Student: The target is ribosomal-protein-alanine N-acetyltransferase from Halolamina: MIRDARPADRAAISRLQQRLPEPAPELLDPTAGGELLVSTADGAVVGYLLWFPGDPTYAAEVVVHPDYRREGRGRALFEEMFDRTPEGTAIELRVAAENEGAQRLYDELGFERVAVEPDAYDFGAGYRLRAVVDGD

The starting minibinder is: MKKYKIILNLTTDEKMANYLIGILKESAGAEILDVKNKGKKYKVELIVDEEDVPKAKRLVKKRAGQAKIIVKEA

Backbone model:
């Protein structure tokens, strides 16, 4: 199930965020202007998407708990963001060059590489990707 | 303490620009020198202490990944 995060979800989201190599805990604060979607399994939060609606829109963080991967949860989080985004809006994100699984998902969702960033992460290079929300 | 000028060039809307500026002030101690825009093309100039430069860059990269960031000693 995909839904908006609730205040009670914050501890679970923060624990998931720590699995990222470069987390930004400051951006979980509502005053940062981001929105949080969660993926739940039997009522437990097992994944989240932090995104910033706008024109363009930016997807900043996506995490799915390892025990719940390969169940389509990352795809479902992104599809909900697309559904909430006006047609014709560009959505951008950054992905590590080493993260081939995420890159495959983003390719399937219609994202295309628009830049190579050798210093995107402290640990290595990344790509900037862009998709435009399709009305159909 | 050394201070650094950060220049941000990004395409965004006003609401999102204001949120980015807000989090830089609140979390990185940024002093905003100037904000200009032509449509959605924003240029933001700010000052931070040297110790806060890495945090400011990380927040910008995570919040507005397409932003161009220029950093120079003030």
């Amino acid at each position: 199930m995909i839904r908006d995060a609730r205040p009670a979800d914050r501890a679970a989201i923060s624990r998931l965020q720590q699995r990222l190599p470069e987390p930004a805990p400051e951006l979980l604060d509502p005053t940062a202007g981001g929105e949080l979607l969660v993926s739940t399994a039997d009522g437990a939060v097992v994944g989240y998407l932090l995104w910033f609606p706008g024109d363009p829109t930016y997807a900043a963080e996506v995490v799915v708990h390892p025990d719940y991967r390969r169940e389509g949860r990352g795809r479902a989080l992104f599809e909900e963001m697309f559904d909430r985004t006006p047609e014709g809006t560009a959505i951008e994100l950054r992905v590590a060059a080493e993260n081939e699984g995420a890159q495959r998902l983003y390719d399937e969702l219609g994202f295309e590489r628009v830049a190579v960033e050798p210093d995107a992460y402290d640990f290595g290079a990344g790509y900037r990707l862009r998709a435009v929300v399709d009305g159909d | 303490m050394k201070k650094y000028k950060i220049i941000l060039n990004l395409t965004t809307d006003e609401k999102m620009a204001n949120y980015l500026i807000g989090i830089l002030k609140e979390s990185a101690g940024a002093e905003i020198l100037d904000v200009k825009n032509k449509g959605k093309k924003y240029k933001v100039e700010l000052i931070v202490d040297e110790e806060d430069v890495p945090k400011a860059k990380r927040l910008v990269k995570k919040r507005a990944g397409q932003a161009k960031i220029i950093v120079k000693e003030a």

All structures and binding effects here are inferred by computation, not measured.

The first mutant is E26K. Binder E26, in helix 1, just grazes target T31. Would it bind more weakly than the starting design, or more strongly?

Tutor: More strongly, the prediction says, so it becomes the parent, the design that further edits build on. The lysine forms a salt bridge with target D29, probably replacing repulsion with attraction.

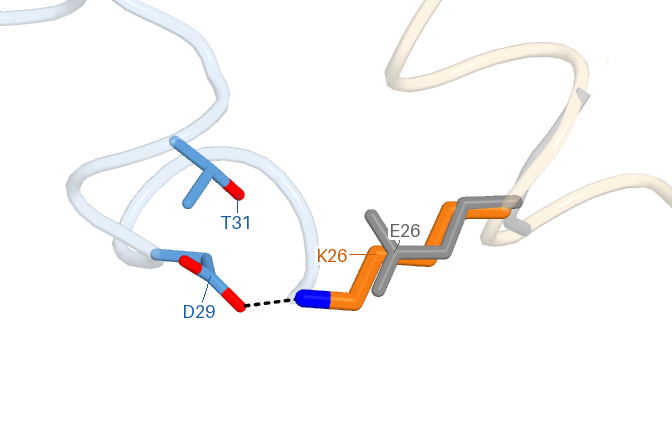
E26K beside target D29 and T31, with the old side chain gray, the new one orange and target residues blue. In every panel, a dashed line is a polar contact in that particular model; the text goes by what most predictions agree on, which may be fewer bonds.

Student: Binder T11, in strand 1, brushes target P56, and R63, in helix 2, rests on target F52. Is T11I/R63Q a weaker or stronger partner than the parent?

Tutor: Far weaker, it appears from the modelling, which finds no reliable bound arrangement. Losing arginine's contact with the aromatic ring may matter, but either edit could be responsible.

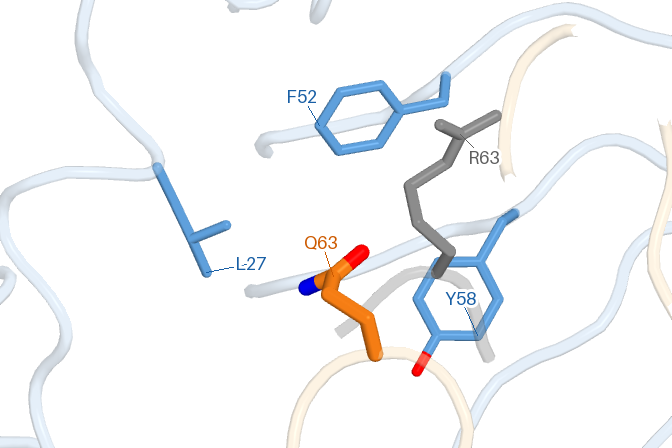
R63Q with target L27, F52 and Y58.

Student: Binder Y19, in helix 1, lies against target T31, A32 and G33, while the backbone of K61, in helix 2, hydrogen-bonds to target R94. Might Y19I/K61D bind more poorly?

Tutor: Yes, much poorer binding is expected, and the binder cannot be placed with confidence. Isoleucine may cover less surface than the ring, and aspartate may repel nearby target D119, though these effects are not separated.

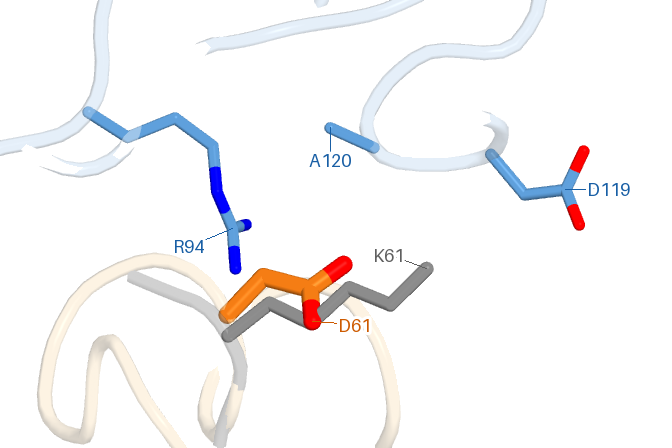
K61D with target R94, D119 and A120.

Student: Y19Q/K62Y changes that same tyrosine and binder K62, in helix 2. The lysine contacts target A24 and L27, hydrogen-bonds to the backbone of target E22 and pairs with target E61. Briefly, the effect on binding?

Tutor: It is predicted to impair it. Q19 only skims target A32 and G33. Y62 touches target L27 and hydrogen-bonds to E22, but the salt bridge is gone. Both losses plausibly count, despite a new bridge from binder K61 to target E22.

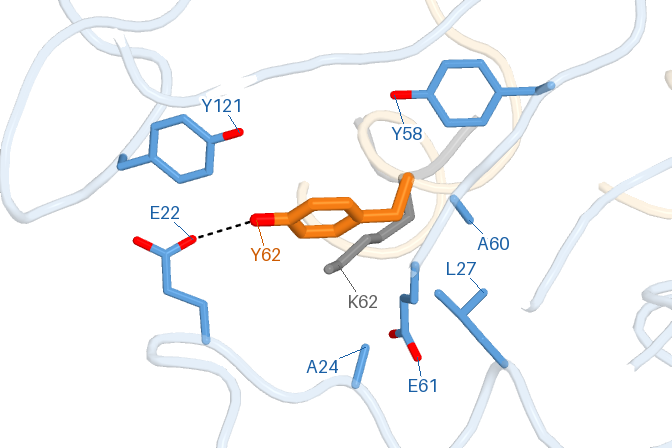
K62Y with target E22, A24, L27 and E61.

Student: Binder G65, in a loop, lightly touches target R94, E117 and R128. What is the expected outcome of G65N?

Tutor: Binding is likely impaired relative to the parent, by prediction. Asparagine lies against target Y58, L93 and R128, and its backbone hydrogen-bonds to target R94. Those gains don't explain the decline; perhaps the loop needs glycine's backbone freedom.

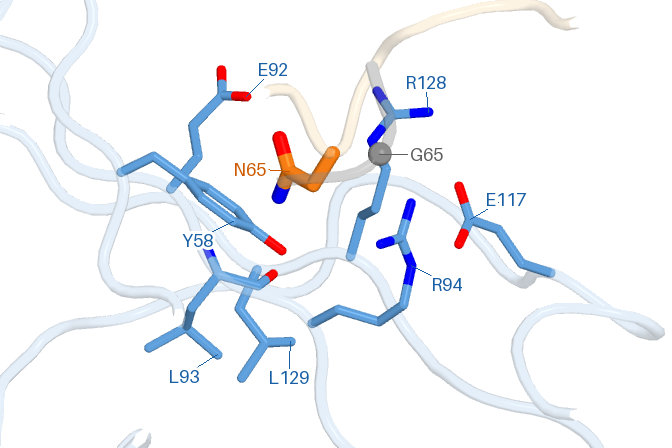
G65N with target Y58, L93, R94 and R128.

Student: Binder S27, in helix 1, sits against target E26, and loop residue A64 grazes target Y58. Does S27T/A64P give better affinity than the parent has?

Tutor: No, poorer predicted affinity. T27 keeps its contact and P64 meets target P56 and Y58, but binder Y19 loses target T31 and binder Q66 loses target R128. Proline's rigidity may shift the fit, although threonine could contribute.

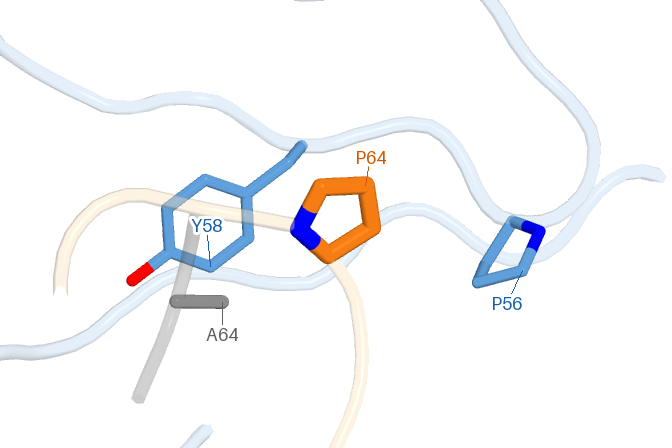
A64P with target P56 and Y58, the old binder overlaid on the new pose.

Student: Binder M16, in helix 1, leans on target P53. Would M16N bind more weakly or more strongly?

Tutor: Much more strongly, according to the prediction, and this mutant becomes the parent. Asparagine hydrogen-bonds to the backbone of target P53, and binder R63 regains a contact with target L27. Exposed backbone seems to suit a short polar partner better than a greasy one.

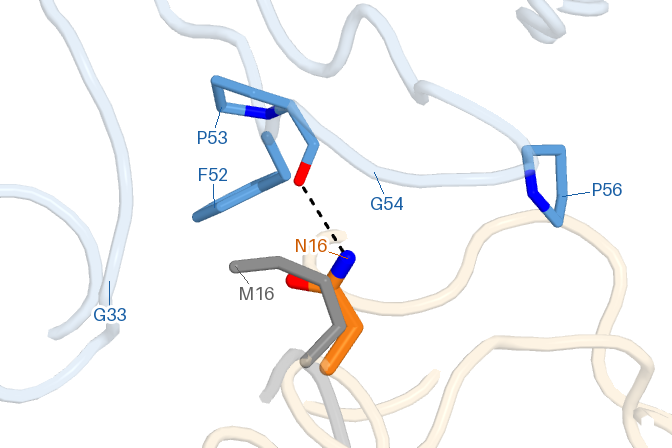
M16N with target F52, P53 and G54.

Student: Binder K40, in a loop, touches target D55 and forms a salt bridge with it. Is K40N a weaker or stronger partner?

Tutor: Apparently neither, as modelled, so the parent stays. N40 makes no lasting target contact. The bridge probably adds little, as is common when water competes for the charges.

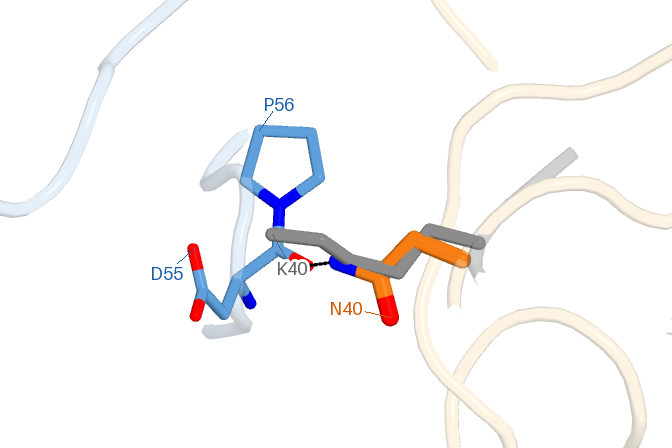
K40N with target D55 and P56.

Student: Binder loop residue D13 hydrogen-bonds to the backbone of target D55. Might D13F bind more poorly?

Tutor: Yes, far poorer binding is expected. Phenylalanine lies on target G54 and D55 but cannot make that bond, a likely cause. Binder K26 also loses a hydrogen bond to target T31, and binder Q66 its contact with target R128.

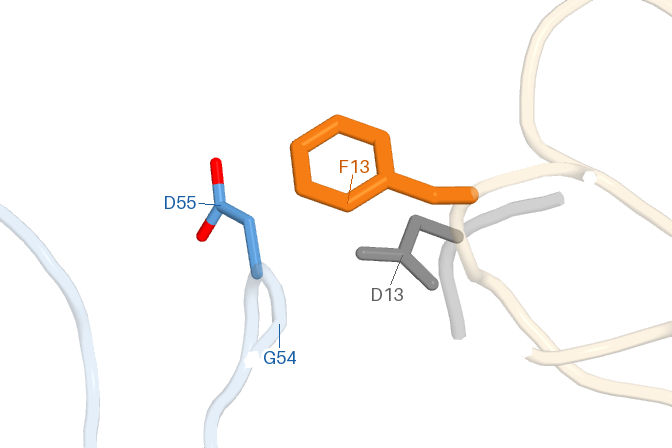
D13F with target G54 and D55.

Student: Binder I23, in helix 1, makes only glancing contact with target E26, L27, T31 and A32. Briefly, I23Q and binding?

Tutor: A large predicted impairment. Glutamine hydrogen-bonds to the backbone of target E26 and rests on target A32, so the contacts alone don't explain it. Partly burying an amide may cost more than the bond returns.

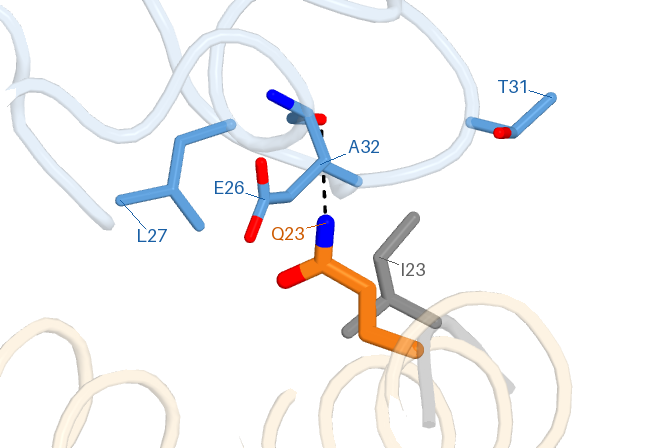
I23Q with target E26, L27, T31 and A32.

Student: Binder A64 brushes target Y58, while A67, in strand 4, has no persistent target contact. What outcome is expected for A64V/A67V?

Tutor: Improved binding is expected, making this the parent. V67 grazes target R94. The backbones of binder V64, K61 and Q66 gain hydrogen bonds to target R94, Y58 and E92, respectively. Valine favors extended backbone, so the pair may align this segment with the target's strands, but neither edit can be credited alone.

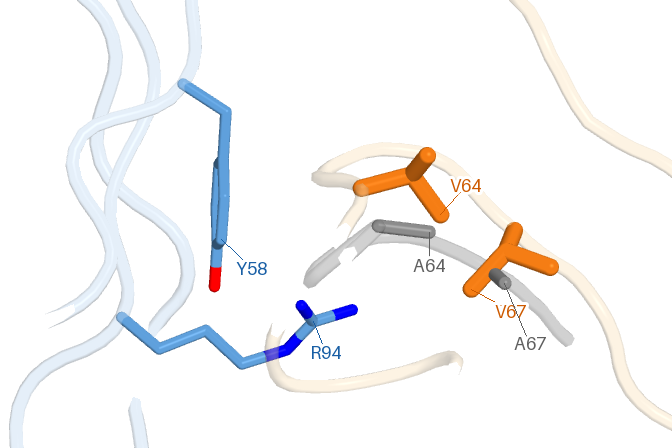
A64V/A67V with target Y58 and R94.

Student: Binder loop residue Q66 lies against target R128, with that backbone bond to target E92. Does Q66E give better affinity?

Tutor: No, about equal computed affinity, and the parent is kept. Both contacts survive, although the new negative charge sits near target E92. Presumably the backbone bond matters more than the side chain.

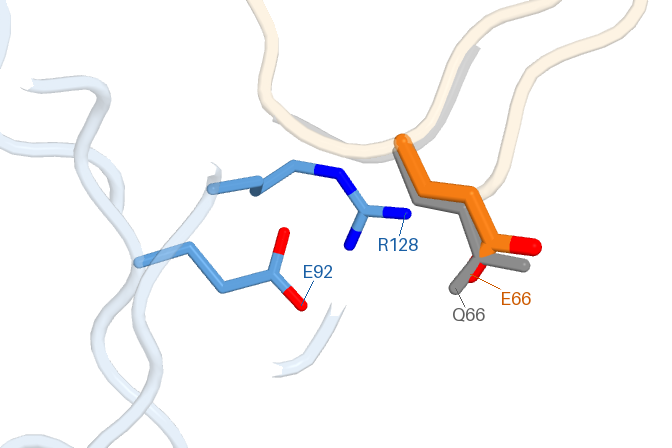
Q66E with target E92 and R128.

Student: Binder L59, in helix 2, nestles against target E26 and L27. Would L59R bind more weakly or more strongly?

Tutor: Far more weakly, the modelling suggests, and no dependable complex emerges. A long, charged side chain probably cannot replace leucine's snug nonpolar fit, even with an acidic target residue nearby.

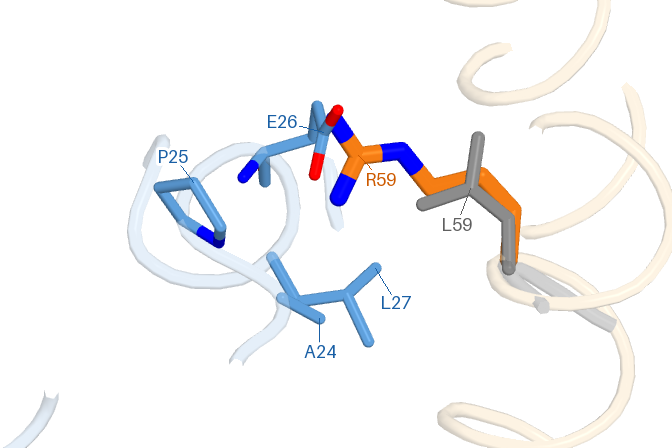
L59R with target A24, P25, E26 and L27, the mutant overlaid on the parent's pose.

Student: Back to binder D13 and its bond to the backbone of target D55. Is D13R a weaker or stronger partner?

Tutor: Weaker, it appears from the prediction. Arginine contacts target D55 and forms a salt bridge with it, but the backbone bond goes, as does one from binder K15 to the backbone of target P53. Both replacements tried here suggest that a short hydrogen-bond acceptor fits better.

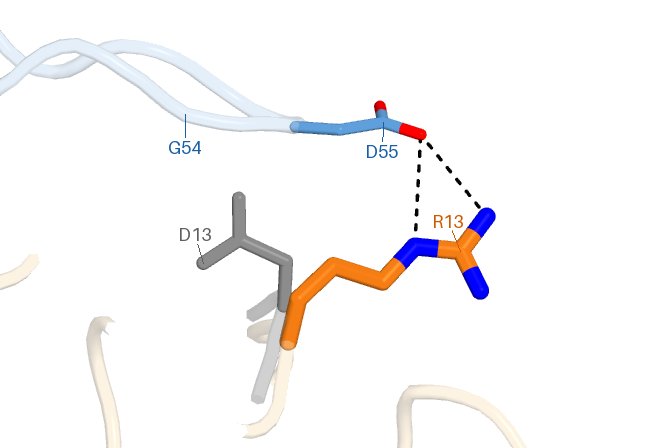
D13R with target G54 and D55.

Student: Binder K61 bonds through its backbone to target Y58 and R94, and also hydrogen-bonds to the backbone of target D119. Might K61F bind more poorly?

Tutor: No, predicted binding is similar, and the parent stands. F61 keeps its own backbone bonds and trades the other for packing against target R94, D119 and A120, seemingly an even exchange. Binder I23 loses contact with target L27.

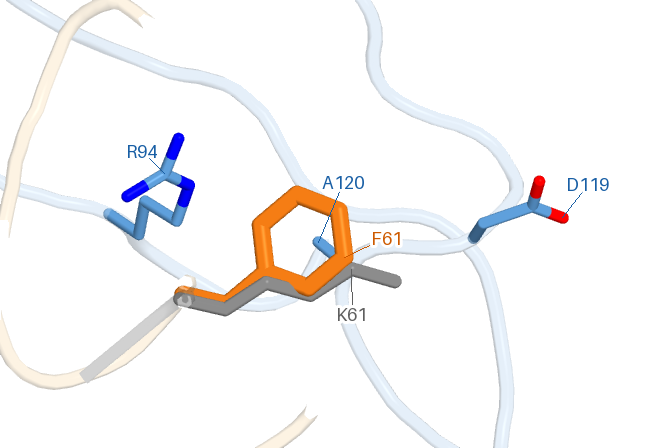
K61F with target R94, D119 and A120.

Student: Binder Q66, again, touches target R128 and bonds to target E92. Briefly, Q66S and binding?

Tutor: Essentially no predicted effect, so the edit is not kept. Serine retains the backbone bond but loses target R128, which now hydrogen-bonds to the backbone of binder G65. As with glutamate, the side chain seems secondary.

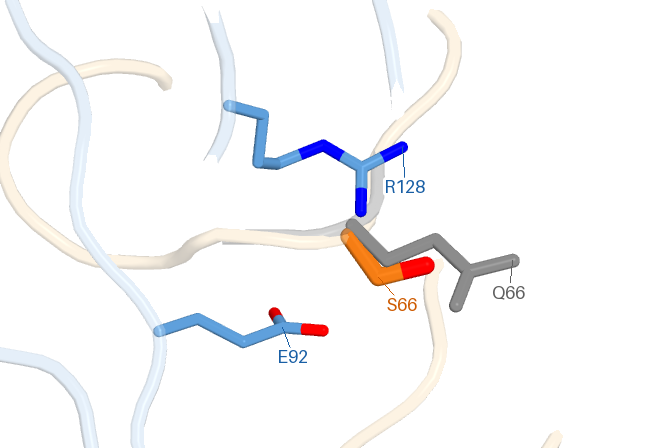
Q66S with target E92 and R128.

Student: Which design ranks best overall?

Tutor: The one carrying M16N/E26K/A64V/A67V. It has a confidently modelled interface and is predicted to bind far better than the start. Its sequence is: MKKYKIILNLTTDEKNANYLIGILKKSAGAEILDVKNKGKKYKVELIVDEEDVPKAKRLVKKRVGQVKIIVKEA

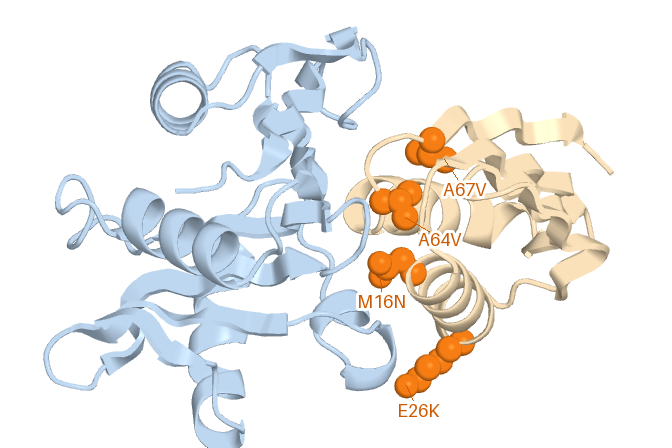
The whole final complex, with the target pale blue, the binder pale orange and side chains that differ from the start as orange spheres.

Student: What does this target want from a binder?

Tutor: The predictions favor short polar side chains at binder 13 and 16, bonding to the backbone of target D55 and P53, and a positive charge at binder 26, facing target D29. They favor nonpolar I23 and L59 around target L27. Binder Y19 covers target T31 to G33, K62 pairs with target E61, and R63 lies on target F52; these look worth keeping, though they are changed only in double mutants.

Along binder 61 to 67, the predictions favor backbone bonds to target Y58, E92 and R94, with the two valines together and glycine at 65. Binder positions 40, 61 and 66 tolerate the single edits tried. Avoid polar or charged replacements at 23 and 59, bulk at 13, and the assumption that an added contact means better predicted binding.